# Fitting a nanobody to a DUF2283 protein

The target is a DUF2283 domain-containing protein from Actinomycetota, and the sequence used may cover just one domain of it.

Target sequence: MSLRAGPYTFNHVTYDGPSDVLYAAIASPGAAAERRPTPEAHVLRFDSRGRFAGIILVSPREQLEREGGVFISLPDGSRARVQGFDRLLGDTNEY

Starting nanobody: DVQLVESGGGLVQPGGSLRLSCAASESLSKLKHLAWYRQGPGEQRELVAVILGDGITFYADSVKGRFTISRDNAKNMVYLLMSNLRPEDTAVYYCNRSSSGPWGQGTQVTVSS

In silico complex, binder last:
């Protein structure tokens, strides 16, 4: 399962349902050298070379229910809708 | 629904400290995350700090090393300890679970130069 936001595709996705936290990486899960929170209370992750490496979505199910979508401010400051999360919920929620 | 009430603001000198409080109407063990935001005069509201249900924290670059977010589930409280305050920290501070609101009254912090 992958997620998309703006020009980025996150191919390594882990969702912890009990905590409602989603970890998504572009290339591979790895130790982030830097983490930067966004206005939506999510987190951008950067590798040791300063390259954008992934995101942490904080309470994305709650955001989806309250706001009708999961949104995140990307490194360039643009706000994007995260695509693919509602499909992931459909796969884990049986109705 | 959950109501969040901010308190603890005030007037402080540069270099001073304040602790803000956010009282929750529900048990914090049921809430997953909380965050502090602030809005200065004529500015857009900005995220300051986030604390997850498991206690992991994240901070805006502008406050790293100076501010500490913490939670006390037994008291249904989330705190923001602000140290080494600067005039640019002057703002109304809000706690929330969402960037889209609704927003409480907030608590005013004024750092006078």

The site spans a central patch of strands bearing target V21, V43, I56 and V58. Around it lie a helical turn at P18 and S19, a loop at P39 and E40, and a charged helix carrying E62, R66 and E67. Residues are numbered sequentially along each chain, not by an antibody scheme.

Every structure and outcome here is a model's prediction, and no binding has been measured. Each mutant is made from the running best, initially the starting nanobody, and compared with it.

## CDR3 and CDR2 at the helix and strands

Problem: What does S100R, which puts a long, positive side chain in CDR3, do to the design?

Solution: S100R ranks far worse. Binder S100 touches and hydrogen-bonds to target E67, whereas the mutant has no reliable binding pose. Arginine might seem a natural partner for glutamate, but target R66 and R79 are also in this region, so bulk or repulsion may work against it.

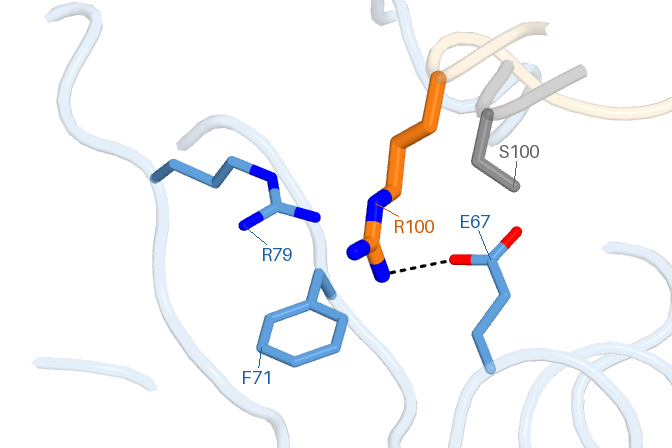
S100R is shown near target E67, F71 and R79, with the old side chain gray, the new one orange and target residues blue. The close-ups each come from a single predicted structure, whose polar contacts are dashed; some don't hold up in repeat predictions, and the text doesn't count them.

Problem: How does L52F, an aromatic substitution in CDR2, compare?

Solution: L52F is computed to be strongly unfavorable. Binder L52 rests against target V58, and with phenylalanine the model cannot place the nanobody with confidence. Both side chains are hydrophobic, which suggests that the broad, rigid ring has the wrong shape for this spot.

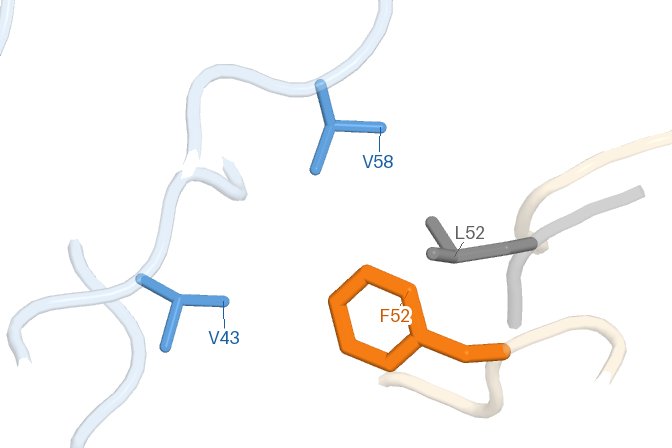
L52F is shown with target V43 and V58.

Problem: What follows from reversing a CDR3 charge with R97E?

Solution: The modelled interface deteriorates sharply with R97E. Binder R97 forms a salt bridge with target E62, although it also sits near the like-charged target R66. The mutant's pose is uncertain. Facing E62 with another acid probably costs more than any attraction to R66 returns.

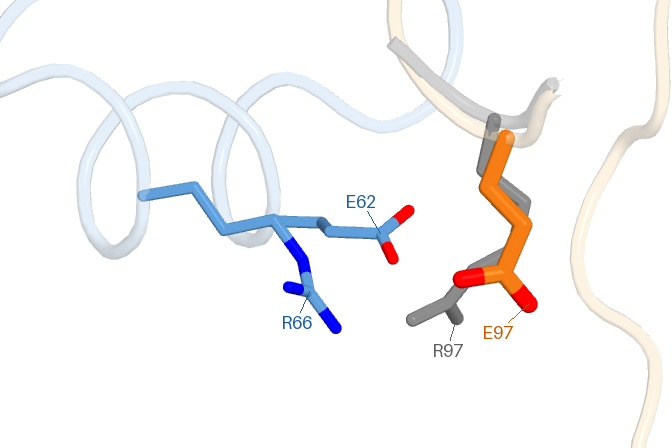
R97E, laid onto the earlier design's pose, is shown with target E62 and R66.

Problem: Does S100N, a neutral amide in CDR3, make a difference?

Solution: S100N is about level by the score. Asparagine keeps serine's hydrogen bond to target E67, though with less close packing. A compact, uncharged side chain appears acceptable here, and the starting design remains the running best.

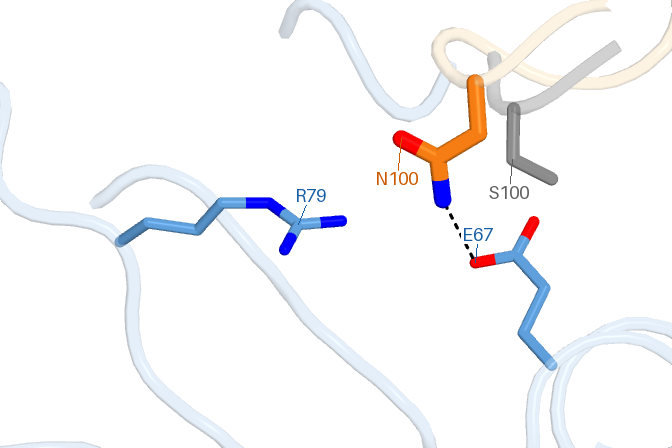
S100N is shown with target E67 and R79.

## The CDRs around the rim

Problem: What happens when K32R exchanges one positive side chain for another in CDR1?

Solution: K32R is expected to reduce affinity greatly. Binder K32 hydrogen-bonds to the backbone of target P18 and lies against target D20. With arginine, no dependable pose emerges. The charge is unchanged, so the broader tip may be hard to accommodate in this particular design.

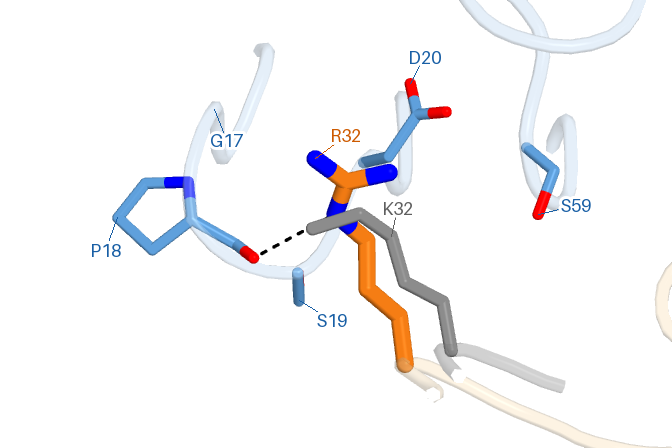
K32R is shown with target G17, P18, S19, D20 and S59.

Problem: How does the neighboring CDR1 position respond to H33Y?

Solution: H33Y is far inferior by the score. Binder H33 touches target V58 and hydrogen-bonds to target S59, while the tyrosine mutant fails to settle convincingly on the target. Tyrosine's longer reach probably overshoots that hydrogen bond and crowds the surface.

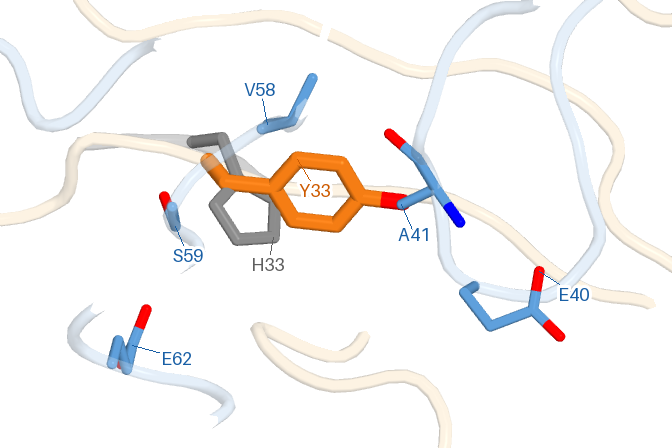
H33Y, laid onto the earlier design's pose, is shown with target E40, A41, V58, S59 and E62.

Problem: What does the slender, flexible lysine of S100K do in CDR3?

Solution: S100K ranks much worse. Serine's hydrogen bond to target E67 gives way to a complex the model cannot resolve confidently. Lysine and arginine both fare badly where asparagine is tolerated, pointing to length, positive charge or both as the difficulty.

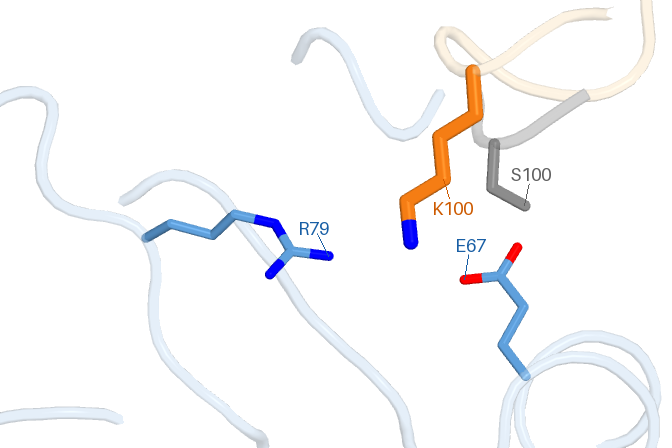
S100K is shown with target E67 and R79.

Problem: What is the effect of giving a CDR2 glycine a side chain through G53L?

Solution: The modelled interface improves greatly with G53L, which becomes the running best. Binder G53 has no steady contact, but leucine reaches target S19, and its neighbor, binder L52, now touches target V21 as well as V58. The added side chain plausibly covers more surface and helps seat CDR2 on the hydrophobic patch.

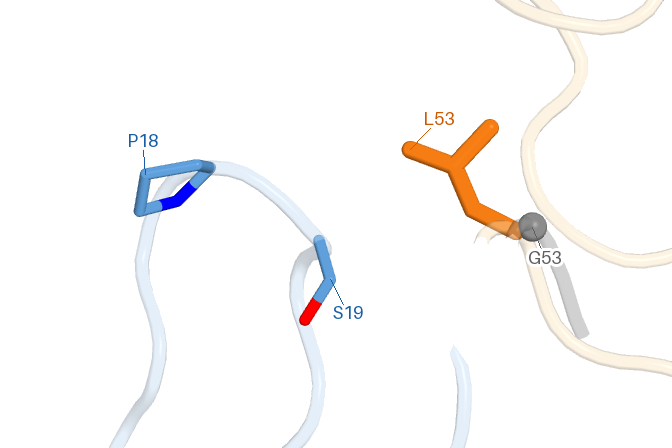
G53L is shown with target P18 and S19.

Problem: How does L31S, a smaller and more polar residue in CDR1, fare?

Solution: L31S is computed to be highly unfavorable. Neither residue makes steady contact with the target, so direct contacts do not explain this. However, binder L52 loses its hold on target V21, hinting that L31 supports the arrangement of the binding loops from within the nanobody.

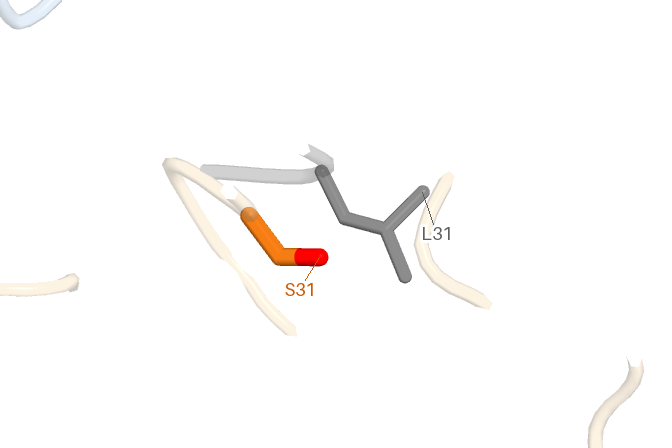
L31S is shown with no target residue close enough to draw.

Problem: What does proline bring to CDR2 in L52P?

Solution: A large drop in affinity is expected from L52P. Binder L52 spans target V21 and V58, and the mutant has no trustworthy pose. Proline has less reach and constrains the backbone. Together with the phenylalanine result, this suggests that hydrophobicity needs the proper shape here.

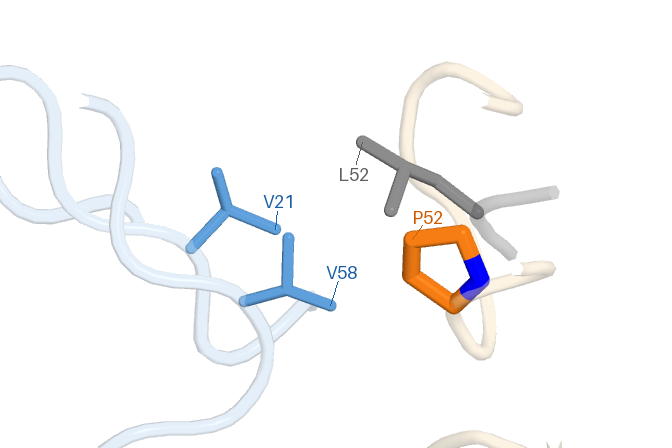
L52P is shown with target V21 and V58.

## CDR1 and CDR3 at the turn, loop and helix

Problem: How does the hydrophobic mutation S99L affect CDR3?

Solution: S99L ranks about the same and is not kept. In the running best, binder S99 touches target P39 and hydrogen-bonds to its backbone. Leucine retains the touch but loses the hydrogen bonding, which is either dispensable or offset by nonpolar contact with the proline.

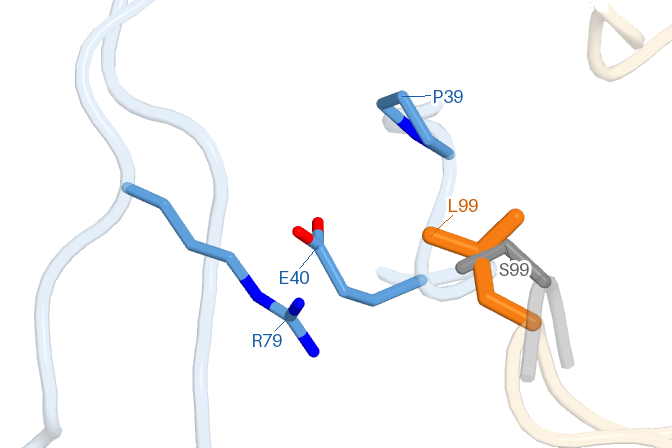
S99L is shown with target P39, E40 and R79.

Problem: What comes of placing an imidazole ring in CDR1 with K32H?

Solution: The modelled interface deteriorates severely with K32H. Binder K32 now lies against target S19 while still bonding to the target P18 backbone, but histidine leaves the pose in doubt. Being shorter and mostly uncharged, it may be unable to stand in for lysine at this turn.

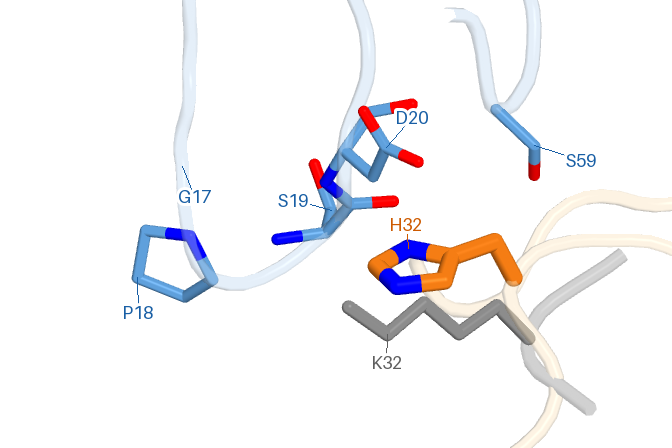
K32H, laid onto the earlier design's pose, is shown with target G17, P18, S19, D20 and S59.

Problem: How does H33N, a ring-to-amide change in CDR1, compare?

Solution: H33N is superior by the score and joins G53L in the running best. Asparagine preserves histidine's contacts with target V58 and S59 and adds hydrogen bonds to the backbone of target S19 and D20. The compact amide seems well matched to a space that disfavors tyrosine.

Other contacts shift too. Binder S98 gains a hydrogen bond to target E67, binder S99 moves from target P39 to E40, and binder Y37 loses its bond to the P39 backbone.

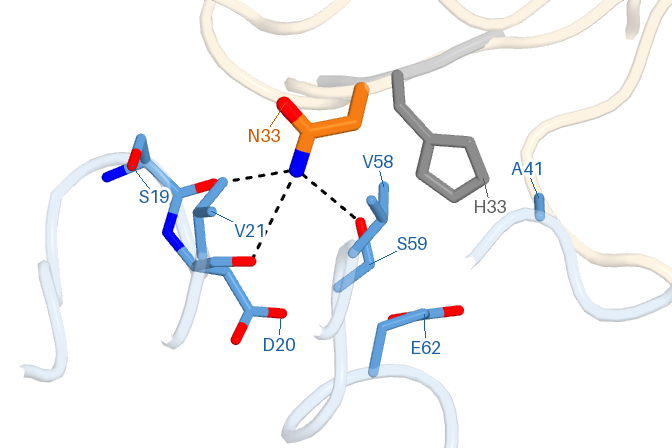
H33N is shown with target S19, D20, V21, A41, V58, S59 and E62.

Problem: What does K32R do in a design carrying G53L + H33N?

Solution: This time K32R is computed to be roughly neutral, and lysine stays. Arginine lies against target S19 and D20 without lysine's hydrogen bond to the target P18 backbone. The earlier heavy penalty is gone, perhaps because the additional contacts nearby make that bond less important. A mutation's effect can depend on its background.

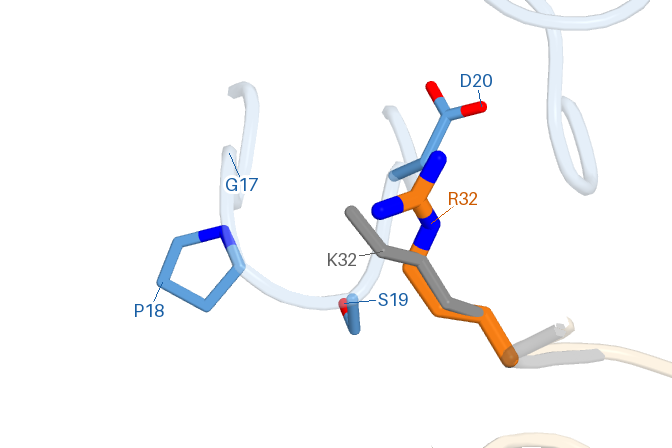
K32R is shown with target G17, P18, S19 and D20.

Problem: What does a large aromatic residue do in CDR3 with S99Y?

Solution: S99Y is expected to leave affinity essentially unchanged and is set aside. Tyrosine touches target E40, just as serine does. As with leucine, there seems to be room for bulk but little reward for it.

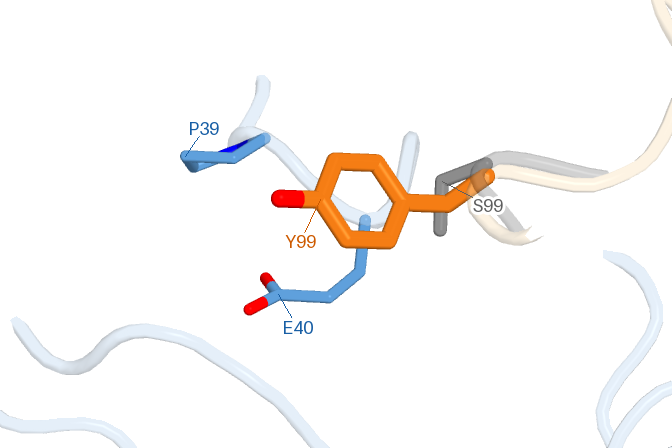
S99Y is shown with target P39 and E40.

Problem: What follows from removing a CDR3 side chain with S100G?

Solution: S100G ties with the running best, which keeps its serine. Both binder S100 and S98 lose their hydrogen bonds to target E67. Those bonds apparently contribute little, so avoiding a long, positive residue at position 100 seems to matter more than bonding from it.

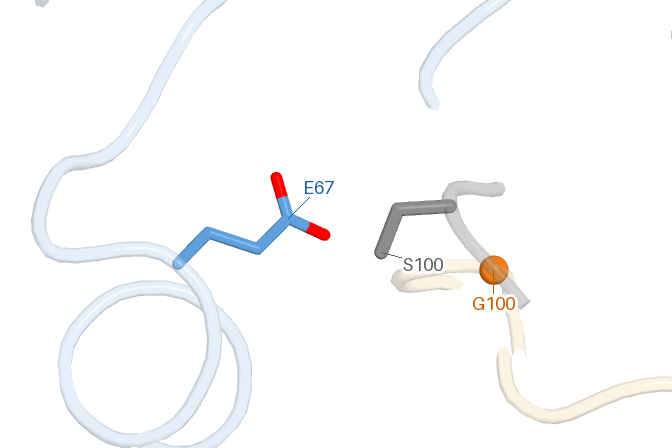
S100G is shown with target E67.

Problem: How does a negative charge in CDR3, introduced by S99D, affect the design?

Solution: S99D is expected to enhance affinity and is carried forward, giving G53L + H33N + S99D. Serine touches only target E40, while aspartate also touches target P39 and forms a salt bridge with target R79. That pairing, unavailable to leucine or tyrosine, probably outweighs the nearby negative charge of E40.

In the binder's framework, Y37 regains its bond to the target P39 backbone and L47 meets target T38. Binder S98 loses its bond to target E67.

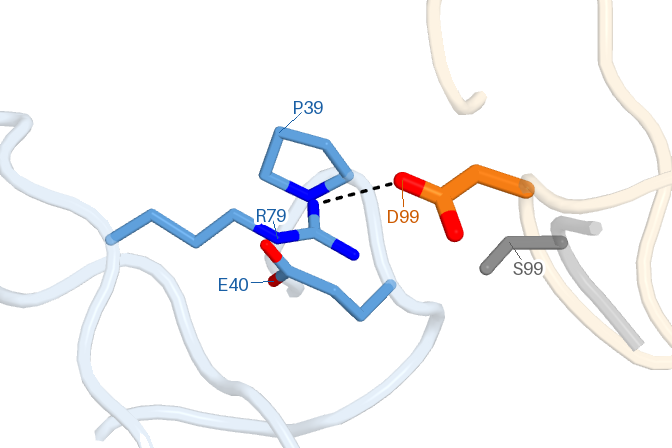
S99D is shown with target P39, E40 and R79.

## CDR2 at the strands and turn

Problem: What does an acidic side chain do in CDR2 with L52E?

Solution: L52E is markedly inferior by the score. Leucine's contacts with target V21 and V58 disappear, and glutamate finds no steady partner. A carboxylate is likely a poor match for two valines, reinforcing the apparent preference for leucine's shape and nonpolar character.

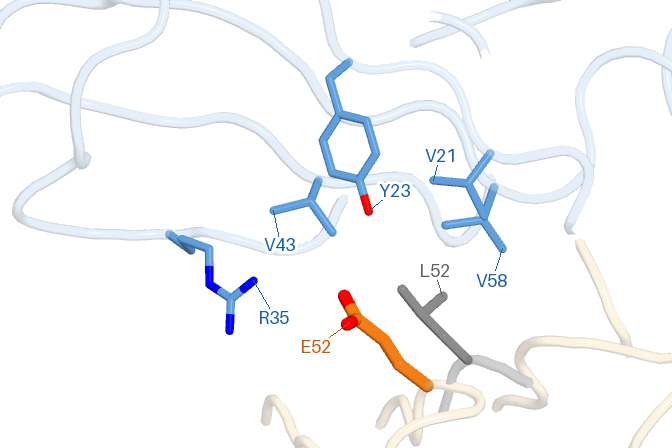
L52E is shown with target V21, Y23, R35, V43 and V58.

Problem: How does L53M, a more flexible hydrophobic residue in CDR2, compare?

Solution: The modelled interface holds steady with L53M, and leucine is retained. Methionine touches target S19 as leucine does. Binder K32 gains packing against target P18, while binder L47 loses target T38. Either hydrophobic side chain seems able to fill the space that glycine leaves open.

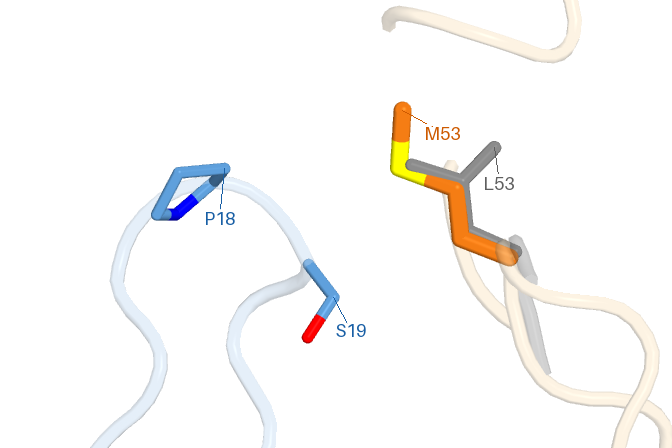
L53M is shown with target P18 and S19.

## What this target wants from a binder

The overall best design is H33N + G53L + S99D. It ranks far better than the start and has a confidently predicted interface.

Final nanobody: DVQLVESGGGLVQPGGSLRLSCAASESLSKLKNLAWYRQGPGEQRELVAVILLDGITFYADSVKGRFTISRDNAKNMVYLLMSNLRPEDTAVYYCNRSDSGPWGQGTQVTVSS

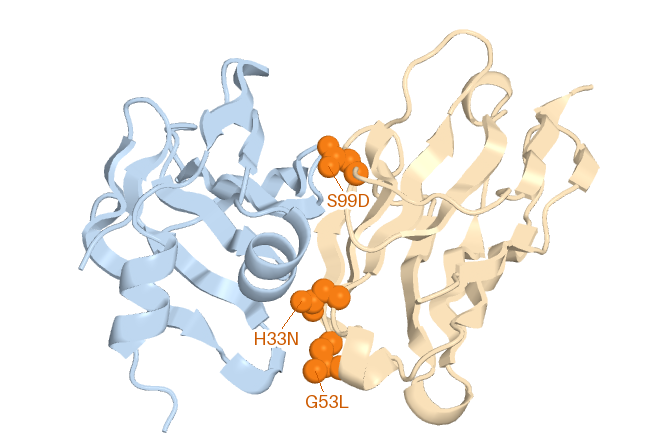
The whole final complex is shown with the target pale blue, the binder pale orange and the side chains that differ from the start as orange spheres.

At the center, the predictions favor leucine at binder position 52 against target V21 and V58, with leucine or methionine at 53 covering target S19. Binder L47, V50 and F58 extend the packing over target P37, T38, A41, V43 and I56, although their individual importance is untested.

In CDR1, they favor asparagine at 33, bonding to target S59 and the S19 backbone. Lysine is the most dependable choice at 32, with arginine tolerated only in the G53L + H33N background. Binder L31 is worth keeping despite having no steady target contact.

In CDR3, the predicted preference is for matched charges: binder R97 with target E62, and binder D99 with target R79. Position 100 accepts small, uncharged serine, asparagine or glycine.

The predictions argue against phenylalanine, proline or glutamate at binder position 52, serine at 31, histidine at 32, tyrosine at 33, glutamate at 97, and arginine or lysine at 100.